Antibody Fv design against OmpR

The target was OmpR, a transcriptional regulatory protein from Pseudomonadota; the sequence used may cover only one domain.

Target sequence: MITLGGSDYRTLQALVMHPHRPLSRDFLLDCAFGRHGAANDRAIDVCISRLRAHLDTRARPSPLIRTVRNEGYMLAADVVSVSV

Starting design: VH: EVQLQESGPSLVKPSQTLSLTCSVTGDSIRILLLSWIRKFPGNKLEYMGYIFIEGYTNYHPSLKSRISITRDTSKNQYYLQLNSVTTEDTATYYCASNAGIVWGAGTTVTVSS VL: DIVLTQSPATLSVTPGDSVSLSCRASQSIDDFLHWYQQKSHESPRLLIKYASQSLSGIPSRFSGSGSGTDFTLSINSVETEDFGMYFCQQADNPPPTFGGGTKLEIK

Folding the sequences together gives this model.
Amino acid sequence: MITLGGSDYRTLQALVMHPHRPLSRDFLLDCAFGRHGAANDRAIDVCISRLRAHLDTRARPSPLIRTVRNEGYMLAADVVSVSV
Amino acid sequence: EVQLQESGPSLVKPSQTLSLTCSVTGDSIRILLLSWIRKFPGNKLEYMGYIFIEGYTNYHPSLKSRISITRDTSKNQYYLQLNSVTTEDTATYYCASNAGIVWGAGTTVTVSS
Amino acid sequence: DIVLTQSPATLSVTPGDSVSLSCRASQSIDDFLHWYQQKSHESPRLLIKYASQSLSGIPSRFSGSGSGTDFTLSINSVETEDFGMYFCQQADNPPPTFGGGTKLEIK
Repeated sequence: MITLGGSDYRTLQALVMHPHRPLSRDFLLDCAFGRHGAANDRAIDVCISRLRAHLDTRARPSPLIRTVRNEGYMLAADVVSVSV
Repeated sequence: EVQLQESGPSLVKPSQTLSLTCSVTGDSIRILLLSWIRKFPGNKLEYMGYIFIEGYTNYHPSLKSRISITRDTSKNQYYLQLNSVTTEDTATYYCASNAGIVWGAGTTVTVSS
Repeated sequence: DIVLTQSPATLSVTPGDSVSLSCRASQSIDDFLHWYQQKSHESPRLLIKYASQSLSGIPSRFSGSGSGTDFTLSINSVETEDFGMYFCQQADNPPPTFGGGTKLEIK
């Protein structure tokens, strides 16, 4: 079982609660650390790196968390499928 | 593709524990977050809580003293337990994936003496 | 918790009419507002995400608008299959909350 720290958990929560929507680093920083936390964009990149290490497996066809160029990070569209 | 189906008792007596199962068919590895949502008589919806793929849970504050959401990955099943039920817990219970993108069919539970 | 107020509670229409359903939030939620349809004996179905974004497989007669606190779901030329309940849901702050619903029924 993988245990996530508080900021990593809140980052994952934001991604999962906004499926198919790129979330900016500023938005994720606010979710993970609060409005008055450190304004350090690298903190979110580190959170994302840790989340990828915990969640992605070699058996998956694609990563769960995508970097969206110039927009931030997004939960991948293929995480949830609607059955016919 | 992922399909969700709730199962469990349709009648529970007050003060007992309501236990429901959400069965997943299809590729269960695609579910990052599984939620329980209920609809009361009168069509009011309440988001009860959820469990993340790694087992971390989050519960509605009004329920956190008596709710438990768990999973069994070997069976592709998720569970809701609601302790000490009252007639106010009579509702249709749904499981839903990833903030409501896919919903189960729902199961109606009546709490009555 | 963010309170969502839907109006009207019930809307009686004839097929072919165009209608608008209102959802008002107790505080700004930007565009983090989703619309669901629930027909009798069915589970909820996502119609519109993020206030105005359409989804594949949803008829084009459904559209959404608004941001901040005032949101509208529009149905152009209601069909008989559209009767049922419509709920808005905010996704801005946990816990997610739902409006009380609007019942769309045949006149």

The site included helical residues between Tyr9 and Met17 and around Phe27 and Leu55, loop residues such as His18, Arg21 and Arg35, and both ends of the chain. Antibody residues carry a VH or VL label and are numbered sequentially along each chain; unlabelled residues belong to the target. All structures and binding changes described here were computational predictions, not experimental observations.

1. The first round combined VL Q53E in CDR-L2 with VL A91T in CDR-L3. The starting design had no reliable pose, so neither old residue had assignable contacts. As a result of the pair, predicted affinity was gained, and both were kept. VL Thr91 made a backbone hydrogen bond with His18, while VL Glu53 grazed Arg21. A polar anchor and a complementary charge may have helped seat the antibody, but their effects were not separated.

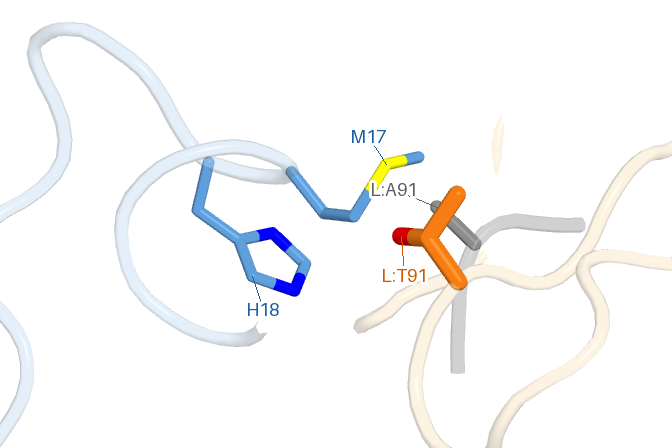
VL A91T near Met17 and His18, with the old side chain gray, the new one orange and target residues blue. In every panel, a dashed line is a polar contact in that particular model; only those that persist from model to model count as bonds in the text.

2. VH E54V and VL D31W removed two acids. VH Glu54, in CDR-H2, had packed against Leu55 and Arg58 and formed salt bridges with Arg58 and Arg60; VL Asp31, in CDR-L1, had paired with Arg21. According to the structural model, the mutations decreased binding, and they were dropped. No reliable pose remained, possibly because charge pairing was lost at two places at once.

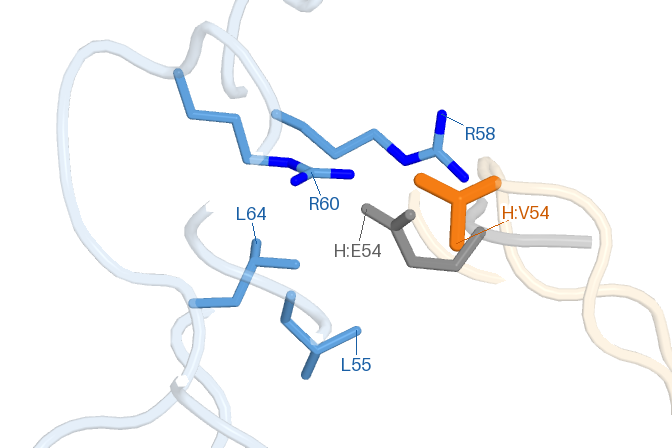
VH E54V laid onto the earlier pose, near Leu55, Arg58 and Arg60.

3. VH N58L replaced a CDR-H2 asparagine that hydrogen-bonded to Tyr9. Predicted binding after the mutation was about the same, and the asparagine stayed. The leucine rested against Gln13 instead, suggesting that the hydrogen bond was dispensable or that the new packing offset its loss.

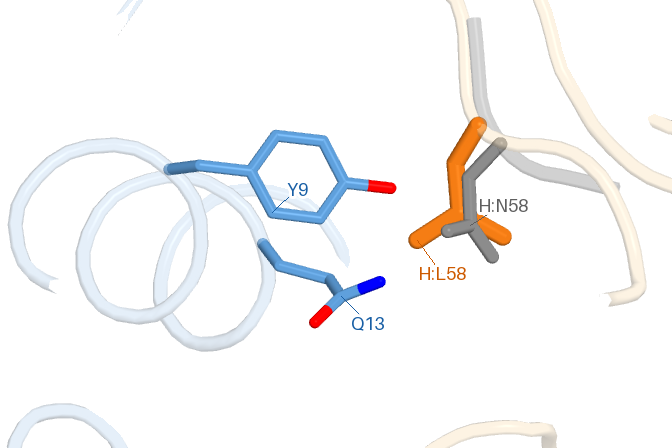
VH N58L beside Tyr9 and Gln13.

4. VH R30H changed a CDR-H1 arginine that only brushed Val79 and Val80. It made computed binding essentially no different and was not adopted. The histidine held no lasting contact, although VL Pro94 now touched Gln13. The arginine's slight contacts apparently contributed little.

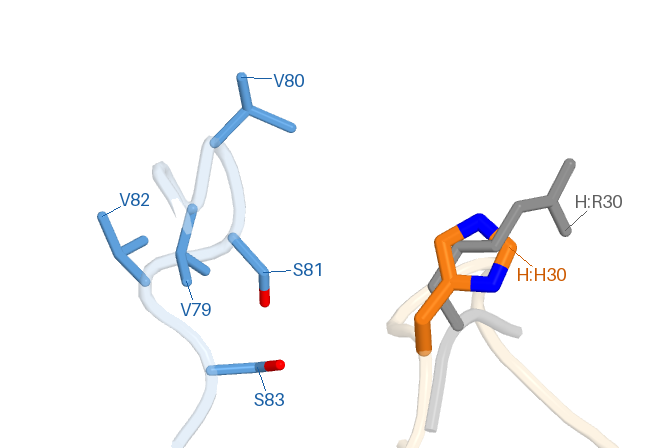
VH R30H near the target stretch from Val79 to Ser83.

5. VH R30L put leucine at that same position on the fringe of Val79 and Val80. As a result, much predicted affinity was lost, and the mutation was rejected. The model could no longer place the antibody with confidence. The contacts did not explain this; since histidine was tolerated, this part of the loop may prefer a polar side chain.

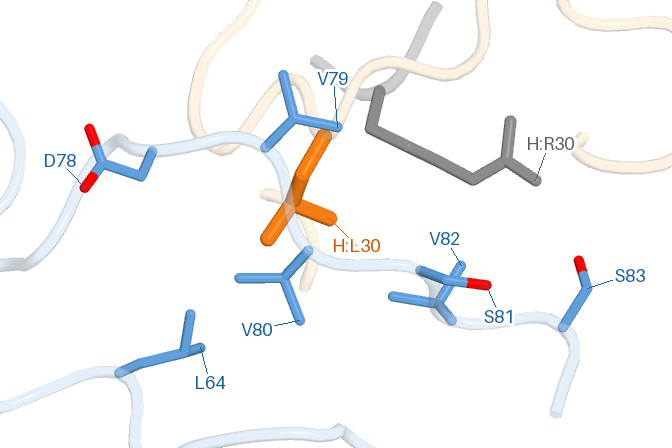
VH R30L laid onto the earlier pose, near Leu64 and Asp78 to Ser83.

6. VH Y56G removed a CDR-H2 ring that lay against Met1 and Leu12. According to the model, it decreased binding sharply, so the tyrosine stayed. No dependable pose was found. Glycine leaves nothing to cover a hydrophobic surface and makes a loop more flexible, and either effect could have contributed.

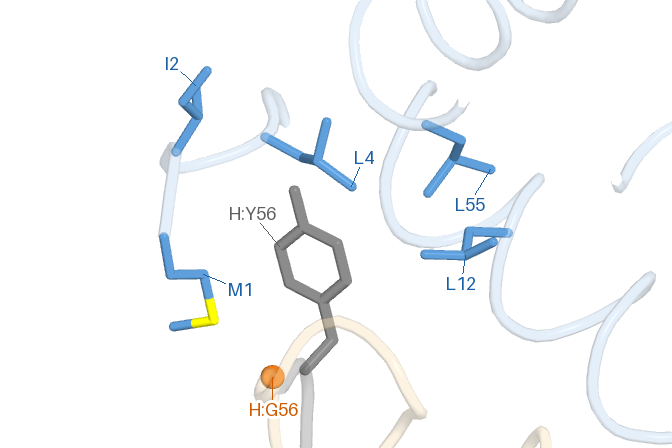
VH Y56G laid onto the earlier pose, near Met1, Ile2, Leu4 and Leu12.

7. VH E54F and VH Y56L together made CDR-H2 more hydrophobic, replacing the glutamate paired with Arg58 and Arg60 and the tyrosine on Met1 and Leu12. Predicted binding after the pair was weaker, and the round 1 design remained the best so far. The pose became uncertain, perhaps because the new side chains alone could not compensate for the lost salt bridges.

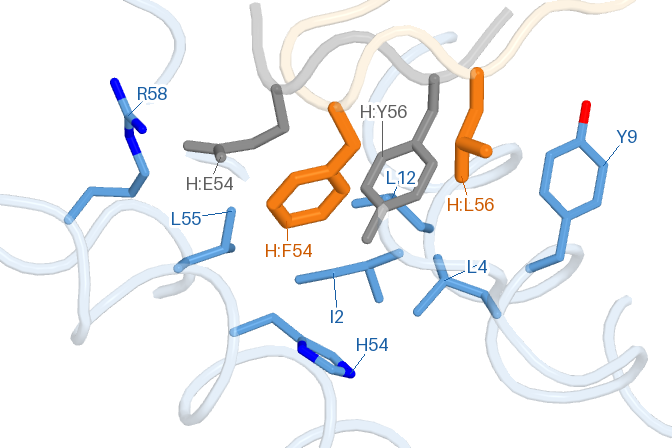
VH E54F and Y56L near Ile2, Tyr9, Leu12, Leu55 and Arg58.

8. VH F52M replaced a CDR-H2 ring lying on Val16 and Leu75, and VL Y50M replaced a CDR-L2 tyrosine that hydrogen-bonded to His18 and leaned on Arg21. The pair made predicted binding weaker and was discarded. There was no trustworthy pose to inspect. Flexible methionine may have substituted poorly for a flat ring at either site.

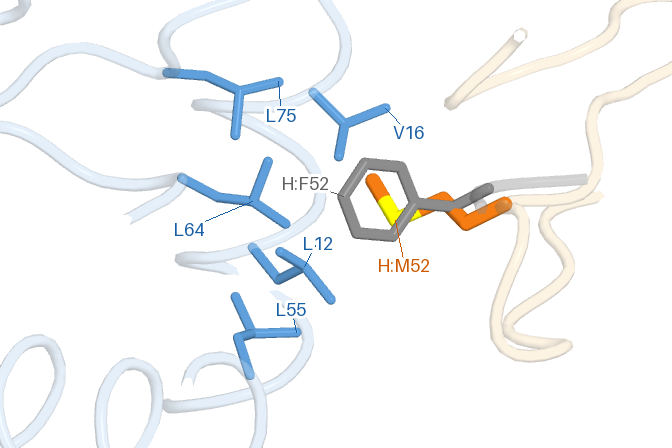
VH F52M laid onto the earlier pose, near Leu12, Val16 and Leu75.

9. This round combined VH F52A, VH G55A and VL F32R. VH Phe52 had covered Val16 and Leu75, VH Gly55 had no stable contact, and VL Phe32 in CDR-L1 had sat against His18, Leu23 and Phe27. As a result of the three, computed affinity was lost, and none was kept. The antibody had no settled placement. Removing two rings from largely nonpolar surfaces was a plausible cause, though the glycine change could also have mattered.

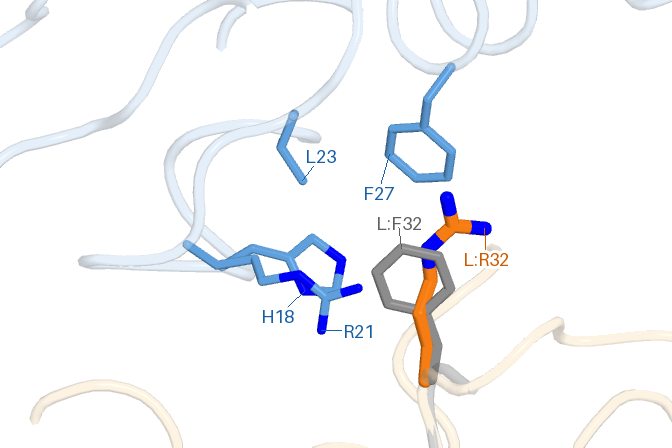
VL F32R laid onto the earlier pose, near His18, Arg21, Leu23 and Phe27.

10. VH R30H, at the edge of Val79 and Val80, returned alongside VL D31I and VL Y50V, which replaced the acid paired with Arg21 and the tyrosine on His18 and Arg21. According to the model, the set greatly decreased binding, and it was dropped. No reliable pose emerged. Because VH R30H alone had been neutral, the likelier cause was stripping the polar partners from His18 and Arg21.

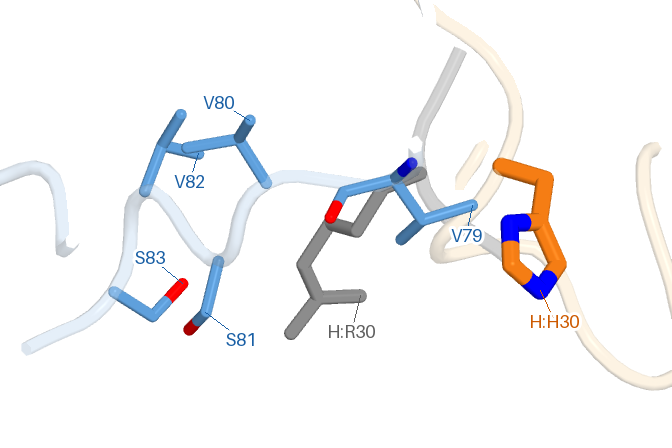
VH R30H laid onto the earlier pose, near Val79 to Ser83.

11. VH E54F and VH Y56L, replacing the residues on Arg58 and Arg60 and on Met1 and Leu12, were tried again with VL D30R, at a CDR-L1 aspartate without steady contacts. Predicted binding after the three was stronger, and this became the best design so far. The pose shifted: VH Phe54 packed on Ile2 and Leu55, VH Leu56 met Tyr9, and VH Phe52 left Leu75. VL Arg30 lay on Phe27 and formed a salt bridge with the target's Asp30, though near the like-charged Arg35. VL D30R was the only difference from round 7, so in this background it turned the result, probably by adding an anchor that supported the shifted pose.

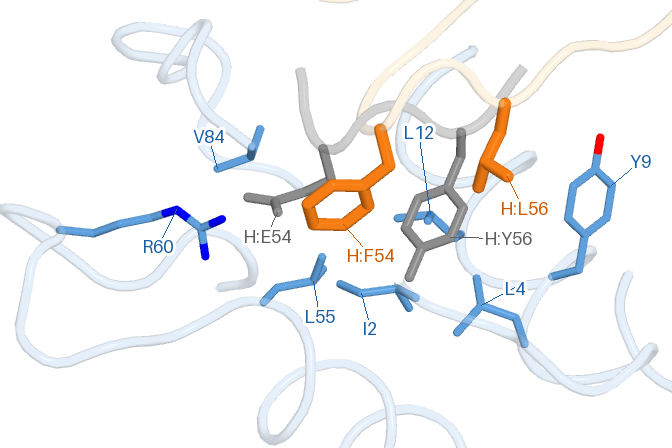
VH E54F and Y56L near Ile2, Tyr9, Leu12 and Leu55.

12. VH L33W enlarged a CDR-H1 leucine resting on Val16 and Met17, while VL Y50D replaced the tyrosine on His18 and Arg21. Together they made predicted binding far weaker and were rejected. The model gave no secure pose. Tryptophan may have crowded the helix, or aspartate may have been too short to cover His18.

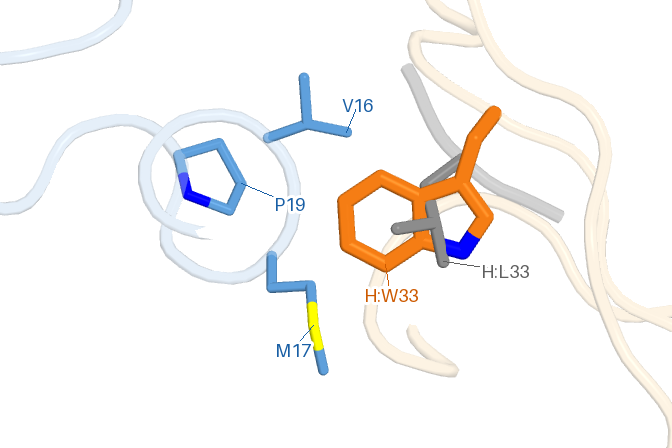
VH L33W near Val16, Met17 and Pro19.

13. VL D92Y replaced a CDR-L3 aspartate that formed a salt bridge with Arg35. As a result, modelled affinity was gained, and the mutation was carried forward. The tyrosine packed on Phe27 and hydrogen-bonded to both Asp30 and Arg35. Elsewhere, VH Leu32 moved from Leu75 to Pro19, and VL Arg30 no longer sat close to Arg35. A longer side chain that covered Phe27 and still made polar contacts apparently outweighed the salt bridge.

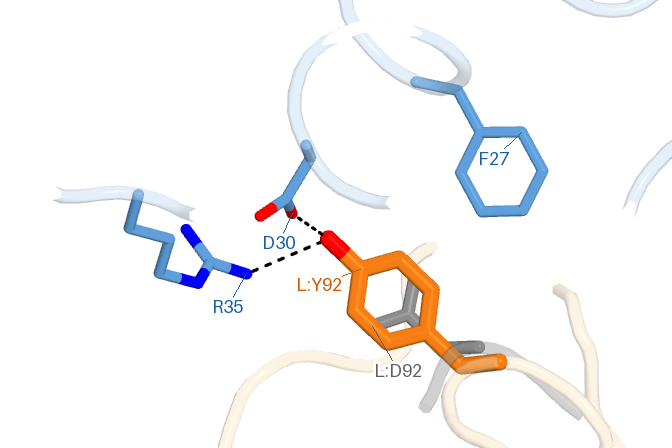
VL D92Y beside Phe27, Asp30 and Arg35.

14. VH L56W, VL F32L and VL Y50D came together. The old residues had touched, respectively, Tyr9; His18, Leu23 and Phe27; and His18 and Arg21. According to the model, the trio decreased binding greatly, and it was not kept. In a shifted pose, VH Trp56 reached Ile2, Leu4 and Leu12, and VL Asp50 paired with Arg21 but left His18. VL Leu32 lost Leu23, VH Leu33 lost Met17, and VH Phe52 lost Tyr9 and Gln13. The new contacts seemed poor compensation for this loosened central packing.

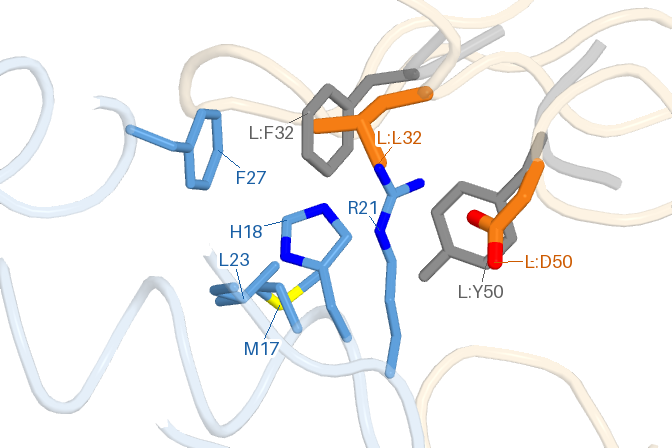
VL F32L and Y50D near His18, Arg21, Leu23 and Phe27.

15. VH L56I altered the leucine on Tyr9, and VL Y50K replaced the tyrosine on His18 and Arg21. Computed binding after the pair was much weaker, so both were dropped. The antibody took a different pose, with VH Ile56 against Tyr9, Leu12, Gln13 and Val16 and VL Lys50 without a stable partner. Losing the ring and bringing a positive charge toward Arg21 may have disfavored the earlier arrangement.

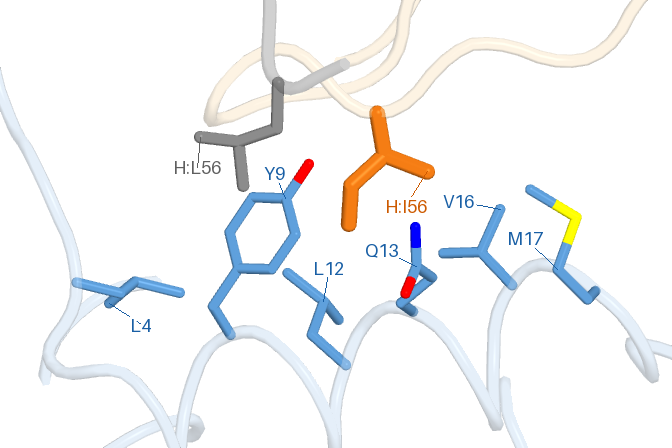
VH L56I near Tyr9, Leu12, Gln13 and Val16.

16. This round combined VH T57S, VL R30T and VL Y50H. VH Thr57 in CDR-H2 had made a backbone hydrogen bond with Tyr9, VL Arg30 had lain on Phe27, and VL Tyr50 had engaged His18 and Arg21. The set made predicted binding far weaker and was rejected. VH Ser57 kept its bond, but VL Thr30 lost touch with the target, and VL His50 packed against and hydrogen-bonded to Arg21 alone. The lost contacts with Phe27 and His18 were the likelier causes.

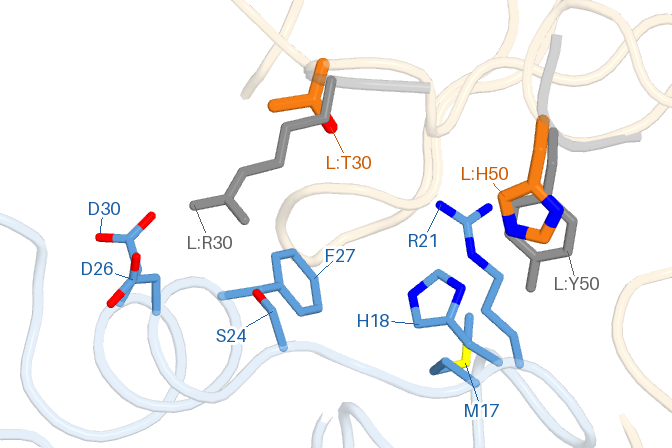
VL Y50H and R30T near His18, Arg21, Phe27 and Asp30.

17. VL Y92R replaced the tyrosine that covered Phe27 and hydrogen-bonded to Asp30 and Arg35. Predicted affinity was neither clearly gained nor lost as a result, and the tyrosine stayed. The arginine also packed on Phe27 and formed a salt bridge with Asp30, but sat near Arg35. Attraction and repulsion may have balanced; reaching Phe27 and Asp30 seemed to matter more than having a ring.

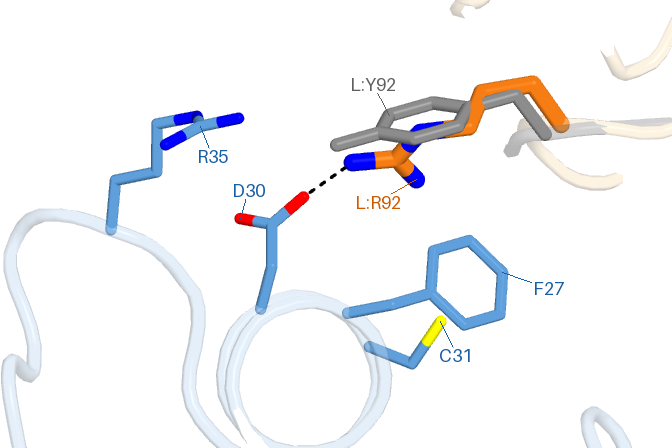
VL Y92R beside Phe27, Asp30 and Arg35.

18. VH F52R, VL D31Y and VL Y50W replaced the ring spanning Tyr9, Leu12, Gln13 and Val16, the acid paired with Arg21, and the tyrosine on His18 and Arg21. According to the model, they decreased binding sharply, and none was adopted. The pose changed: VH Arg52 lay on Leu55, VL Tyr31 engaged Asp30, and VL Trp50 hydrogen-bonded to Gln13 and packed on Ala14, Met17, His18 and Phe27. These contacts probably could not replace the original helix packing and the hold on Arg21.

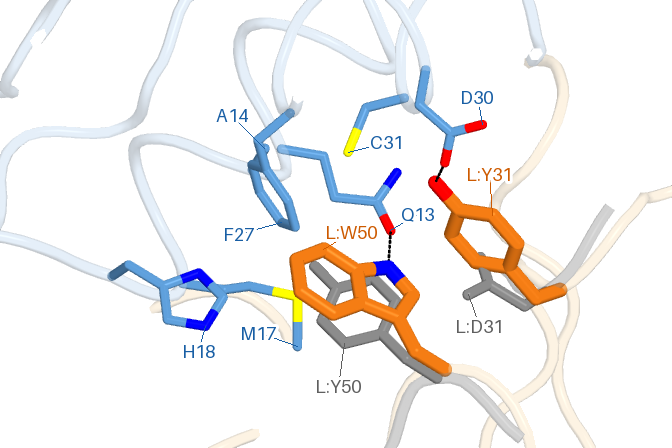
VL Y50W and D31Y near Gln13, Met17, His18, Phe27 and Asp30, with the old binder laid onto the new pose.

The best design overall came from round 13 and carried VH E54F and Y56L with VL D30R, Q53E, A91T and D92Y. It had a confidently modelled interface and was predicted to bind far better than the start.

Final design: VH: EVQLQESGPSLVKPSQTLSLTCSVTGDSIRILLLSWIRKFPGNKLEYMGYIFIFGLTNYHPSLKSRISITRDTSKNQYYLQLNSVTTEDTATYYCASNAGIVWGAGTTVTVSS VL: DIVLTQSPATLSVTPGDSVSLSCRASQSIRDFLHWYQQKSHESPRLLIKYASESLSGIPSRFSGSGSGTDFTLSINSVETEDFGMYFCQQTYNPPPTFGGGTKLEIK

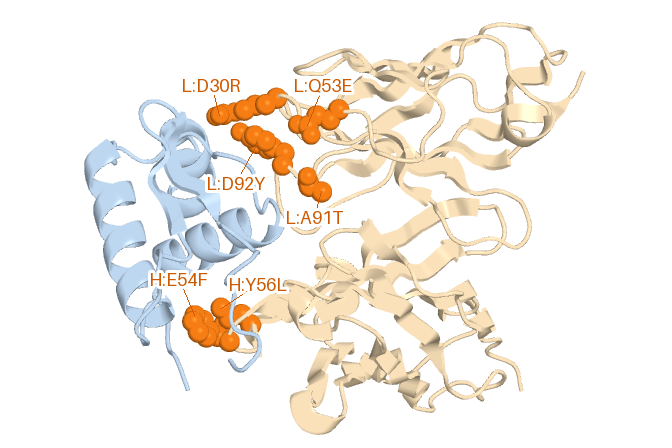
The final complex, with the target pale blue, the binder pale orange and side chains that differ from the start as orange spheres.

The predictions favored hydrophobic VH side chains along the target helix from Tyr9 to Met17: VH Phe52 across its face, VH Leu33 on Val16 and Met17, and VH Leu56 on Tyr9. VH Phe54 extended this cover to Ile2 and Leu55, although it and VH Leu56 paid off only with VL Arg30 present.

On the VL side, they favored a mix of packing and polar contacts. His18 was held by VL Tyr50, Phe32 and Thr91, and Arg21 formed salt bridges with VL Asp31 and Glu53. Phe27 was covered by VL Phe32, VL Arg30 and a long side chain at VL 92, either tyrosine or arginine, that also reached Asp30.

The clearest things to avoid were glycine at VH 56 and leucine at VH 30. Every variant replacing VL Tyr50, VL Asp31, VL Phe32 or VH Phe52 also fared worse, but always with other mutations present, so the predictions favored keeping those residues without showing any one to be essential.